A tyrosine on one of its helices, a broad ring tipped with a hydroxyl, is the landmark of this site on the DUF433 domain-containing protein from Bryobacterales. Just past it, the chain turns through a glycine into a stretch rich in glutamate. The binder was an antibody Fv, edited one or two residues at a time. All structures and outcomes here came from computation, and none from experiment.

The target: MADTITNSTVDWTQCELIECVPGKVSGRPVVRGTRIMPDAIAGSYELGESIKELQAGFPTLTEAQIIRLIDFARQHHS

The starting Fv: VH: EVKLDETGGGLVQPGRPMKLSCVASGFTISDHYINWVRQSPEKGLEWVAQIKTKSRNYETYYSDSVKGRFTISRDDSKSSVYLQMNNLRAEDMGIYYCTSDGFSEFYWGQGTLVTVSA VL: DVVMTQTPLSLPVSLGDQASISCRSSQSLVDELGTTLLHWYLQKPGQSPKLLIYKVSNRASGVPDRFSGSGSGTDFTLKISRVEAEDLGVYFCSQYSYRPFTFGGGTKLEIK

A model of the two together, with the target as the first chain:
């Protein structure tokens, strides 16, 4: 019933924007074509960072990608 | 018990520097964005500066009124945040609070008084 | 900068009364995902501000259920259903949606 609801770990392997490449950031999940870890995006937003601030800090990502990563994290955190 | 302890305030003459310290206990400061907020009778509560986490490359932001004069920094290994204030002006006078932004938690310290007087 | 306007500036009450404090922002605080970083604080005499309500309507840990927050867009309200002596002090709203982060001017809740 009430289980690990405070678990912030997200399984990014089901997200279409994410790749895990051996030798790239030690094989950890990153946004395709970048070295950006998606937890940096989702976590920063939950700490109060705006979508525009996130795009400015990660200019290779579009607003749509940032929104998708945040939505994915919200739907798939345990 | 969650606590943010500010120290370093006091009396300072205009044009002189002062450094404030903030020590956190009872929570993991490295997961939080940290702000300095000041309070004066004339301006009320006024955001001063923010420093972000390691995952955000410790980025810093300043209000226009302090930009170029103040520097926020952090040392997560000491659970500490600092505010270096240079070229202090009368309008910088007030109580300075260290605040911590978490997901659902917005902690405030007790504040340290900065008095700028000739 | 986003201007936060609180009304009233002073709110005299009798213990047990309902109190209502308004906060208005100069622009909408809701973002593309529906998040609104509008927070309420209470500053008791001689103390620092302490969080009461975060993100419009969420009570902080340890805050009694007689406190409630509501609103959207630019208009926000803090209500206290039955004022107690420990509720006296100055209430502030803040917005953390846009830098610089800004605060309302405060509302002093006092015994009439």
């Amino acid at each position: 019933m009430a289980d690990t609801i405070t678990n912030s770990t997200v399984d990014w392997t089901q997200c279409e924007l994410i790749e895990c490449v051996p030798g790239k950031v030690s094989g950890r999940p990153v946004v395709r074509g970048t070295r950006i870890m998606p937890d940096a995006i989702a976590g920063s937003y939950e700490l109060g960072e705006s979508i525009k601030e996130l795009q400015a800090g990660f200019p290779t990502l579009t607003e749509a990608q940032i929104i998708r990563l945040i939505d994915f994290a919200r739907q798939h955190h345990s | 018990e969650v606590k943010l302890d500010e120290t370093g305030g006091g009396l300072v003459q205009p044009g002189r520097p002062m450094k404030l310290s903030c020590v956190a206990s009872g929570f993991t400061i490295s997961d939080h964005y940290i702000n300095w907020v000041r309070q004066s009778p004339e301006k009320g509560l006024e955001w001063v500066a923010q420093i972000k986490t390691k995952s955000r490359n410790y980025e810093t932001y300043y209000s226009d009124s302090v930009k170029g004069r103040f520097t926020i920094s952090r040392d997560d290994s000491k659970s500490s945040v600092y505010l270096q204030m240079n070229n202090l002006r009368a309008e910088d006078m007030g109580i300075y609070y260290c605040t911590s932004d978490g997901f659902s938690e917005f902690y405030w310290g007790q504040g340290t008084l900065v008095t700028v007087s000739a | 900068d986003v201007v936060m306007t609180q009304t009233p500036l002073s709110l005299p009450v009798s213990l047990g009364d309902q109190a209502s404090i308004s906060c208005r922002s100069s622009q909408s605080l809701v973002d593309e995902l529906g998040t609104t970083l509008l927070h309420w604080y209470l500053q008791k005499p001689g103390q620092s501000p302490k969080l009461l309500i975060y993100k419009v309507s969420n009570r902080a840990s340890g805050v009694p259920d007689r406190f409630s927050g509501s609103g959207s867009g630019t208009d926000f309200t803090l209500k206290i259903s039955r004022v107690e002596a420990e509720d006296l002090g100055v209430y502030f709203c803040s917005q953390y949606s846009y830098r610089p982060f800004t605060f309302g001017g405060g509302t002093k809740l006092e015994i009439k």

Numbering runs sequentially along each chain, with no antibody scheme. Binder residues are marked heavy or light, and unmarked residues belong to the target.

At the start, the light chain's CDR-L1 surrounded that tyrosine, Y45, while the heavy chain met L47 and E49. This design served as the current lead until a variant outranked it.

## Light T35Y

Applied to the starting design, light T35Y was predicted to strongly disfavor binding. The CDR-L1 threonine had hydrogen-bonded to Y45 and R74, and the variant could not be placed reliably on the target. Tyrosine also has a hydroxyl, but at the end of a rigid ring that probably could not fit between those partners.

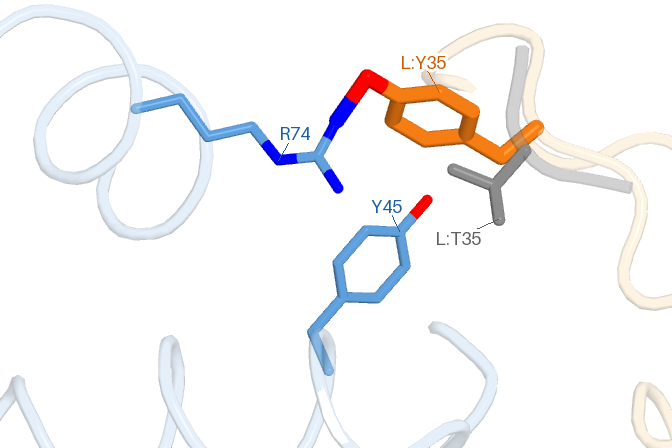
Light T35Y beside target Y45 and R74, with the old side chain gray, the new one orange and target residues blue. Each close-up shows one of several predicted models, with close polar atoms joined by dashes; the description keeps to bonds found in a majority of the models.

## Heavy R56V with light D31N

For the heavy R56V/light D31N variant, the modelled interface bound far worse. Heavy R56, in CDR-H2, had lain against S44 and F58 and formed a salt bridge with E49. Light D31, in CDR-L1, had touched and hydrogen-bonded to Y45. No dependable pose emerged. Valine lacks arginine's reach and charge, but either swap could have been responsible.

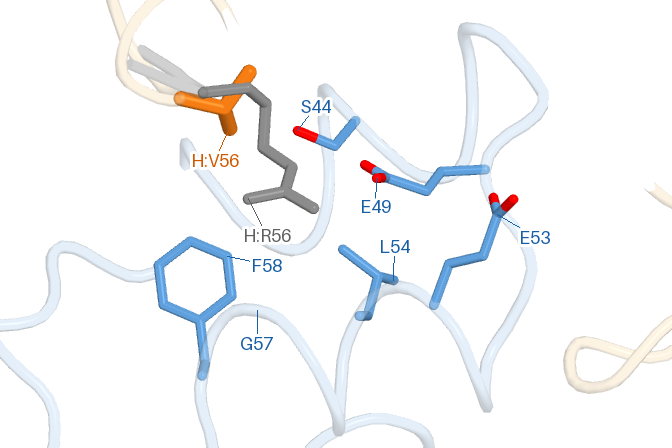
Heavy R56V, overlaid on the earlier design's pose, near target S44, E49 and F58.

## Heavy R56G with light L33F

The computed binding call for heavy R56G/light L33F was a large loss. Glycine removed the side chain that paired with E49, while phenylalanine replaced a CDR-L1 leucine nestled against Y45, I67 and I70. The model found no convincing arrangement. A ring is plausible on that greasy patch, so the missing arginine was the likelier suspect.

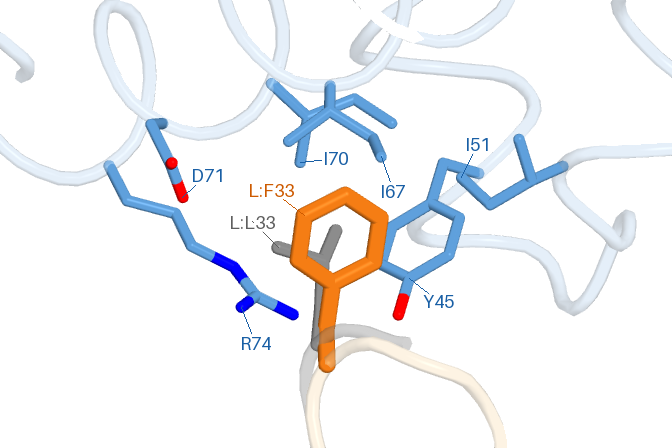
Light L33F, overlaid on the earlier design's pose, near target Y45, I67 and I70.

## Heavy F103P

Introduced into this binder, heavy F103P was a predicted improvement. In CDR-H3, phenylalanine had rested against the charged E46, whereas proline rested against L47. Pairing two nonpolar side chains likely suited the site better, and proline may also have stiffened the loop. This variant became the current lead.

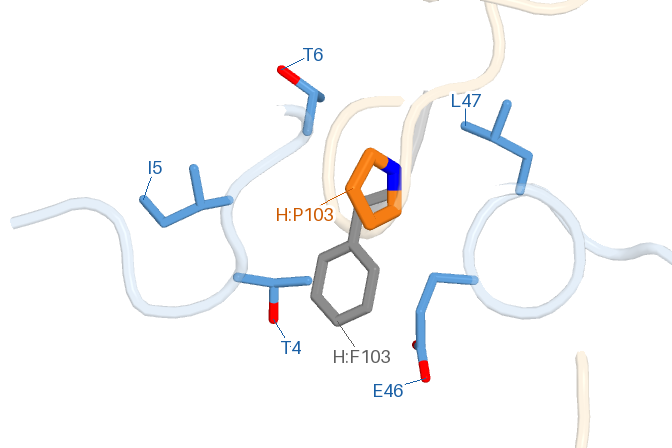
Heavy F103P with target E46 and L47.

## Heavy Y33H

Versus the current lead, heavy Y33H was predicted to bind worse. The CDR-H1 tyrosine had leaned on L47. Histidine gave that up and hydrogen-bonded to E49, while light E32 picked up contact with I67. Apparently neither gain repaid the lost nonpolar cover over L47.

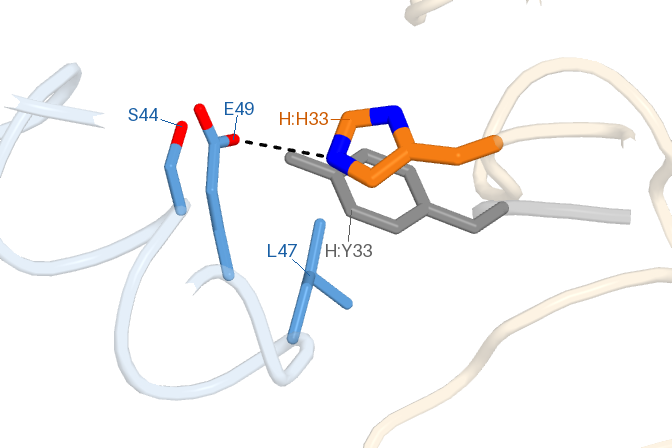
Heavy Y33H with target S44, L47 and E49.

## Heavy Y33E/K52L

In silico, heavy Y33E/K52L sharply lowered the expected affinity. Besides the tyrosine on L47, it removed a CDR-H2 lysine that formed salt bridges with E49 and E53, and the complex no longer had a reliable pose. Adding a negative charge and deleting a positive one probably both worked against this acidic surface, though their effects were not separated.

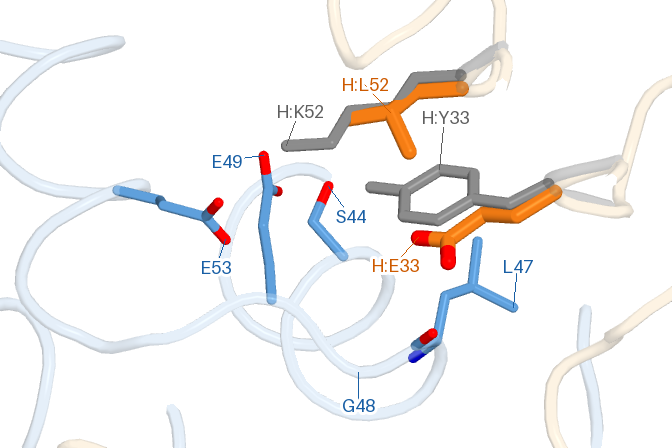
Heavy Y33E/K52L, overlaid on the earlier design's pose, near target L47, E49 and E53.

## Heavy R56E

Applied to the current lead, heavy R56E strongly disfavored binding in the model. The arginine's salt bridge partner, E49, now faced another carboxylate, and the placement became uncertain. This lone swap suggested that the position needed its positive charge, and it made the earlier losses involving heavy R56 easier to understand.

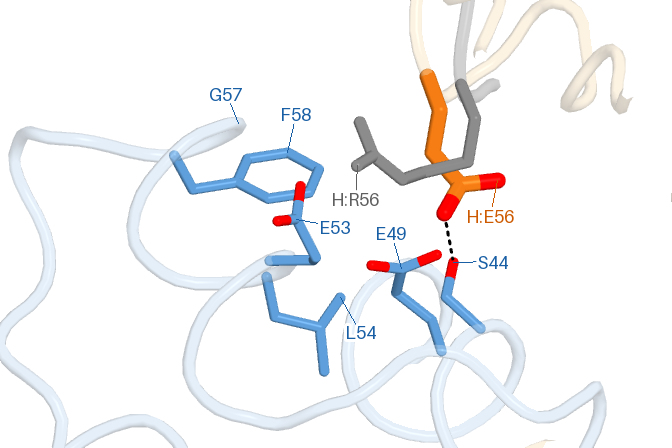
Heavy R56E with target S44, E49 and F58.

## Heavy R56I/G102L

For the heavy R56I/G102L variant, predicted binding was much weaker, with no trustworthy pose. Isoleucine could not replace the salt bridge to E49. Heavy G102, in CDR-H3, had only grazed E46 and L47, and leucine may have crowded that spot, but losing the arginine could have been enough.

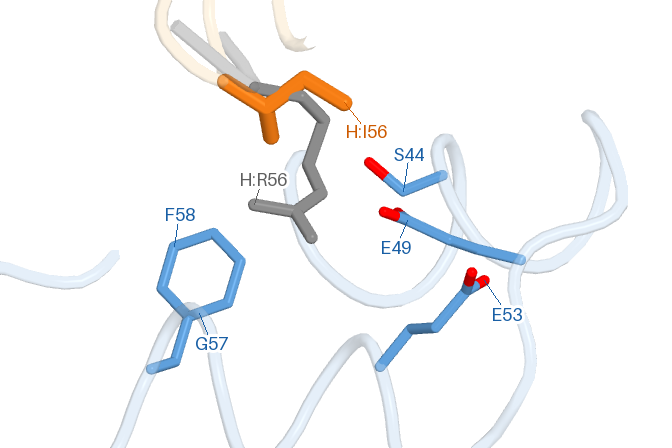
Heavy R56I, overlaid on the earlier design's pose, near target S44, E49 and F58.

## Light T35R

The predicted call for light T35R was a gain. Threonine had touched and hydrogen-bonded to Y45. Arginine kept both interactions, lay against G48 and added hydrogen bonds to the backbone of Y45 and E49. Unlike the tyrosine tried here, it has a flexible stem and several hydrogen-bond donors, which likely let it reach into the turn after the helix. The swap joined heavy F103P in the current lead.

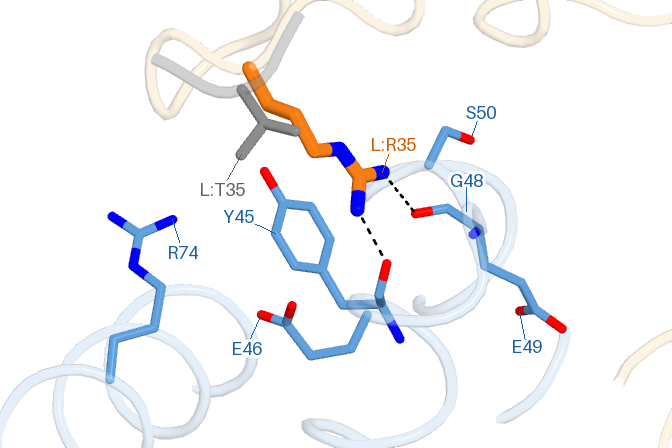
Light T35R with target Y45, G48 and E49.

## Light E32R/L33Y

Introduced together, light E32R/L33Y were a major setback for modelled binding. In CDR-L1, light E32 had touched I51 and sat near the like-charged E63, while light L33 covered Y45, I67 and I70. Reversing the charge might have been expected to relieve repulsion, yet no credible pose resulted. This variant alone could not show which swap did the damage.

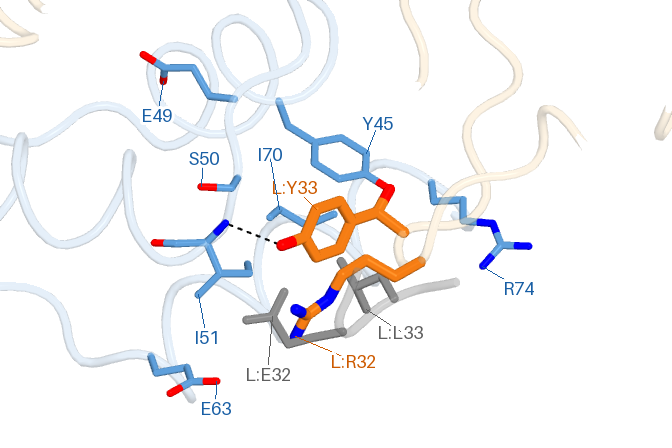
Light E32R/L33Y with target Y45, I51, E63 and I70.

## Heavy D31A

Versus the current lead, heavy D31A was predicted to bind about equally well. The CDR-H1 aspartate had just brushed L47, and alanine just brushed A2, T4 and L47. The position seemed too peripheral to matter much, and the swap was not kept.

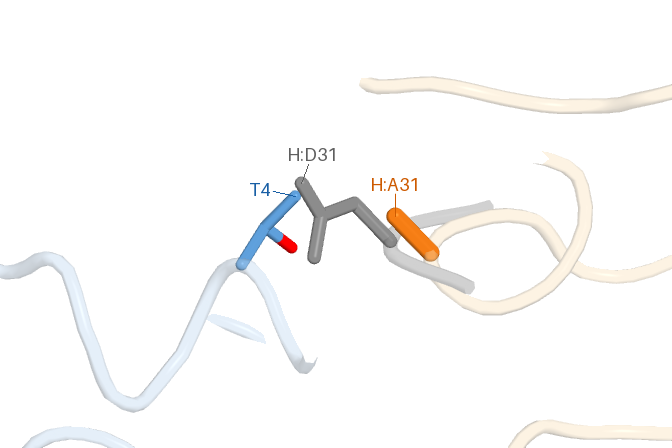
Heavy D31A with target T4.

## Heavy Y33L with light L33Y

In silico, heavy Y33L/light L33Y raised the expected affinity. The heavy leucine kept contact with L47 and E49, though it lost tyrosine's hydrogen bond to E49. The light tyrosine retained Y45, I67 and I70, extended to D71 and R74, and hydrogen-bonded to D71. Elsewhere, light E32 gained a salt bridge with K52, and light R99 settled against E53.

A ring with a polar tip seemed well matched to a nonpolar patch with a charged rim, although neither swap was tested alone. Both entered the current lead.

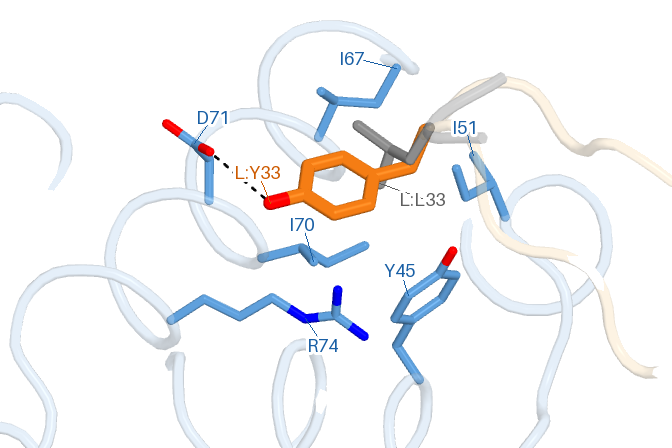
Light L33Y with target Y45, I67, I70, D71 and R74.

## Light E32R

Applied alone to the current lead, light E32R was predicted to disfavor binding severely, leaving no dependable pose. The glutamate had touched I51 and paired with K52, so arginine would have traded repulsion from E63 for repulsion from K52. The result also pointed to this swap as the likely problem in light E32R/L33Y.

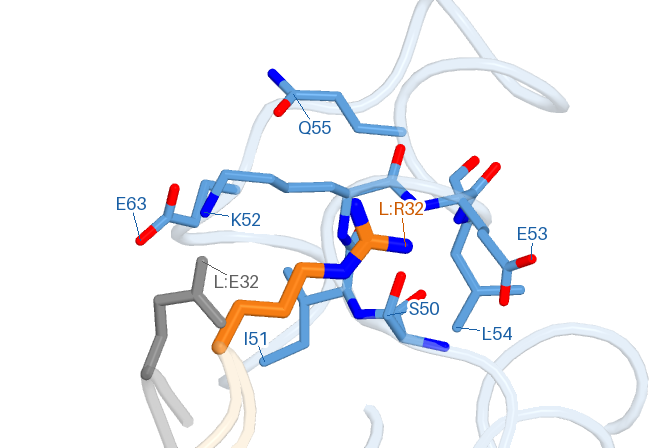
Light E32R, overlaid on the earlier design's pose, near target I51, K52 and E63.

## Heavy D101N with light R99I

For the heavy D101N/light R99I variant, the modelled interface bound better. Heavy position 101, in CDR-H3, only skimmed L47 before and after. In CDR-L3, the new isoleucine stayed against E53 but gave up arginine's salt bridge. The contacts did not explain the gain, though shedding a negative charge near an acidic target may have helped. Both swaps were carried forward.

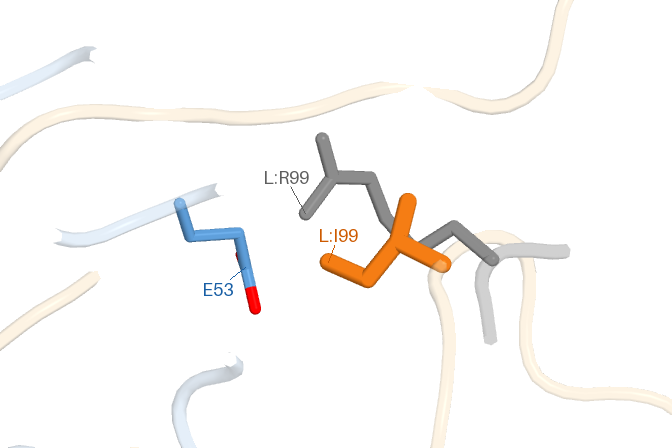
Light R99I with target E53.

## Light R35K/Y96T

The computed call for light R35K/Y96T was a large loss. Lysine kept the backbone hydrogen bonds to Y45 and E49, but lost the bond to the Y45 side chain and all contact with G48. Light position 96, in CDR-L3, remained at the fringe of G48. Light E32 also slipped off I51 and E63, and light I99 off E53. Arginine's broad, multi-donor tip may have mattered beyond its charge, though the threonine could have contributed.

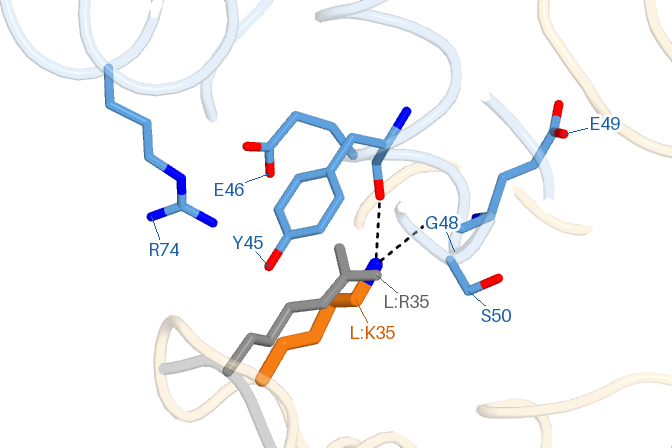
Light R35K with target Y45, G48 and E49.

## Heavy K52R

Introduced into the current lead, heavy K52R was a predicted setback. Arginine touched E49 and formed salt bridges with E49 and E53, just as lysine had, but light I99 lost its contact with E53. The bulkier tip may have disturbed that neighbor, although the contacts offered little else to explain the drop.

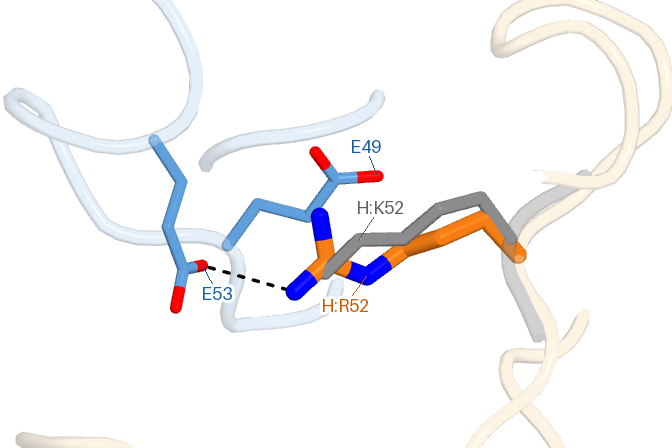
Heavy K52R with target E49 and E53.

## Light L37W

Versus the current lead, light L37W was predicted to bind far worse. The CDR-L1 leucine had sat on G48, and tryptophan spread onto Y45 and E46 as well. Light R35, however, lost its hydrogen bonds to Y45 and the G48 backbone and turned toward D3 and E46. The large ring appeared to displace it, and the new salt bridges did not compensate.

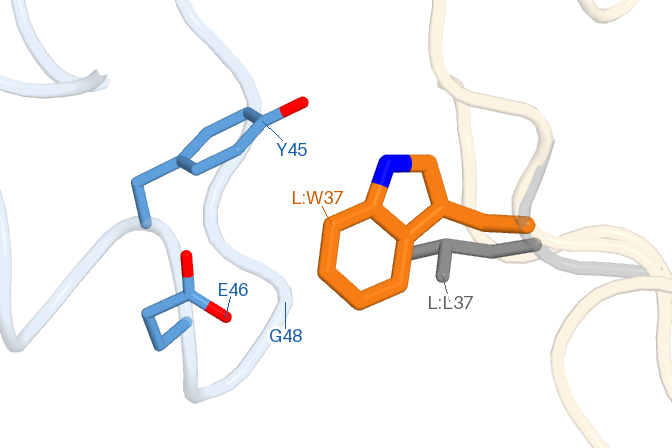
Light L37W with target Y45, E46 and G48.

## Light D31N/E32D

In silico, light D31N/E32D greatly lowered the expected affinity, and the binder could not be placed with confidence. Light D31 had hydrogen-bonded to Y45, while light E32 had touched I51 and E63 and paired with K52. Both swaps looked conservative, but asparagine is a weaker hydrogen-bond acceptor and aspartate has a shorter reach. Either could have unsettled the loop.

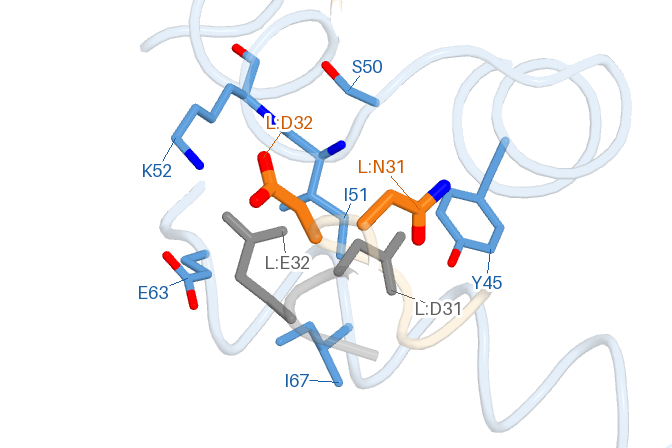
Light D31N/E32D, overlaid on the earlier design's pose, near target Y45, I51, K52 and E63.

## The resulting design

The best design overall carried heavy Y33L/D101N/F103P and light L33Y/T35R/R99I. It was predicted to bind far better than the start, with a confidently modelled interface.

Its sequence: VH: EVKLDETGGGLVQPGRPMKLSCVASGFTISDHLINWVRQSPEKGLEWVAQIKTKSRNYETYYSDSVKGRFTISRDDSKSSVYLQMNNLRAEDMGIYYCTSNGPSEFYWGQGTLVTVSA VL: DVVMTQTPLSLPVSLGDQASISCRSSQSLVDEYGRTLLHWYLQKPGQSPKLLIYKVSNRASGVPDRFSGSGSGTDFTLKISRVEAEDLGVYFCSQYSYIPFTFGGGTKLEIK

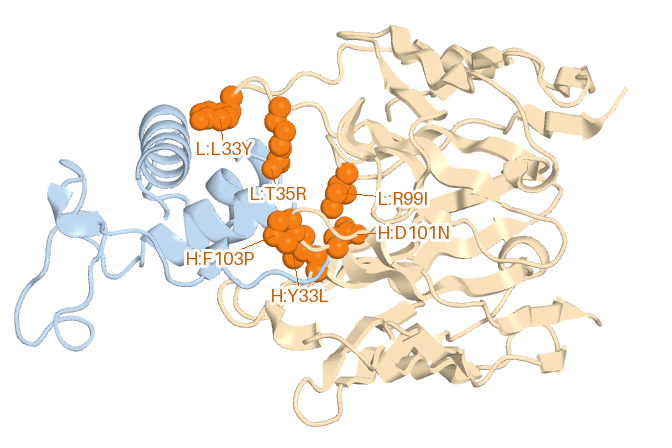
The whole final complex, with the target pale blue, the binder pale orange and side chains that differ from the start as orange spheres.

## What this target wants

Around Y45, the predictions favor a closely fitted CDR-L1. That means arginine at light 35 to bond with the backbone of the turn, tyrosine at light 33 to span I67 and I70 and reach D71, and a modest leucine at light 37 over G48. They also favor keeping light D31 on Y45 and light E32 near K52, though the aspartate was only ever changed in pairs.

At E49 and E53, they favor positive charge from CDR-H2, specifically lysine at heavy 52 and arginine at heavy 56. The salt bridge from light 99 appeared dispensable. Over L47, they favor nonpolar contact, supplied here by heavy L33 and heavy P103.

They argue against replacing heavy R56, reversing the charge at light 32, putting polar residues at heavy 33, or placing large rings at light 35 or 37. Even swaps that preserved charge fared worse in the model, so shape and reach seem to matter here as well.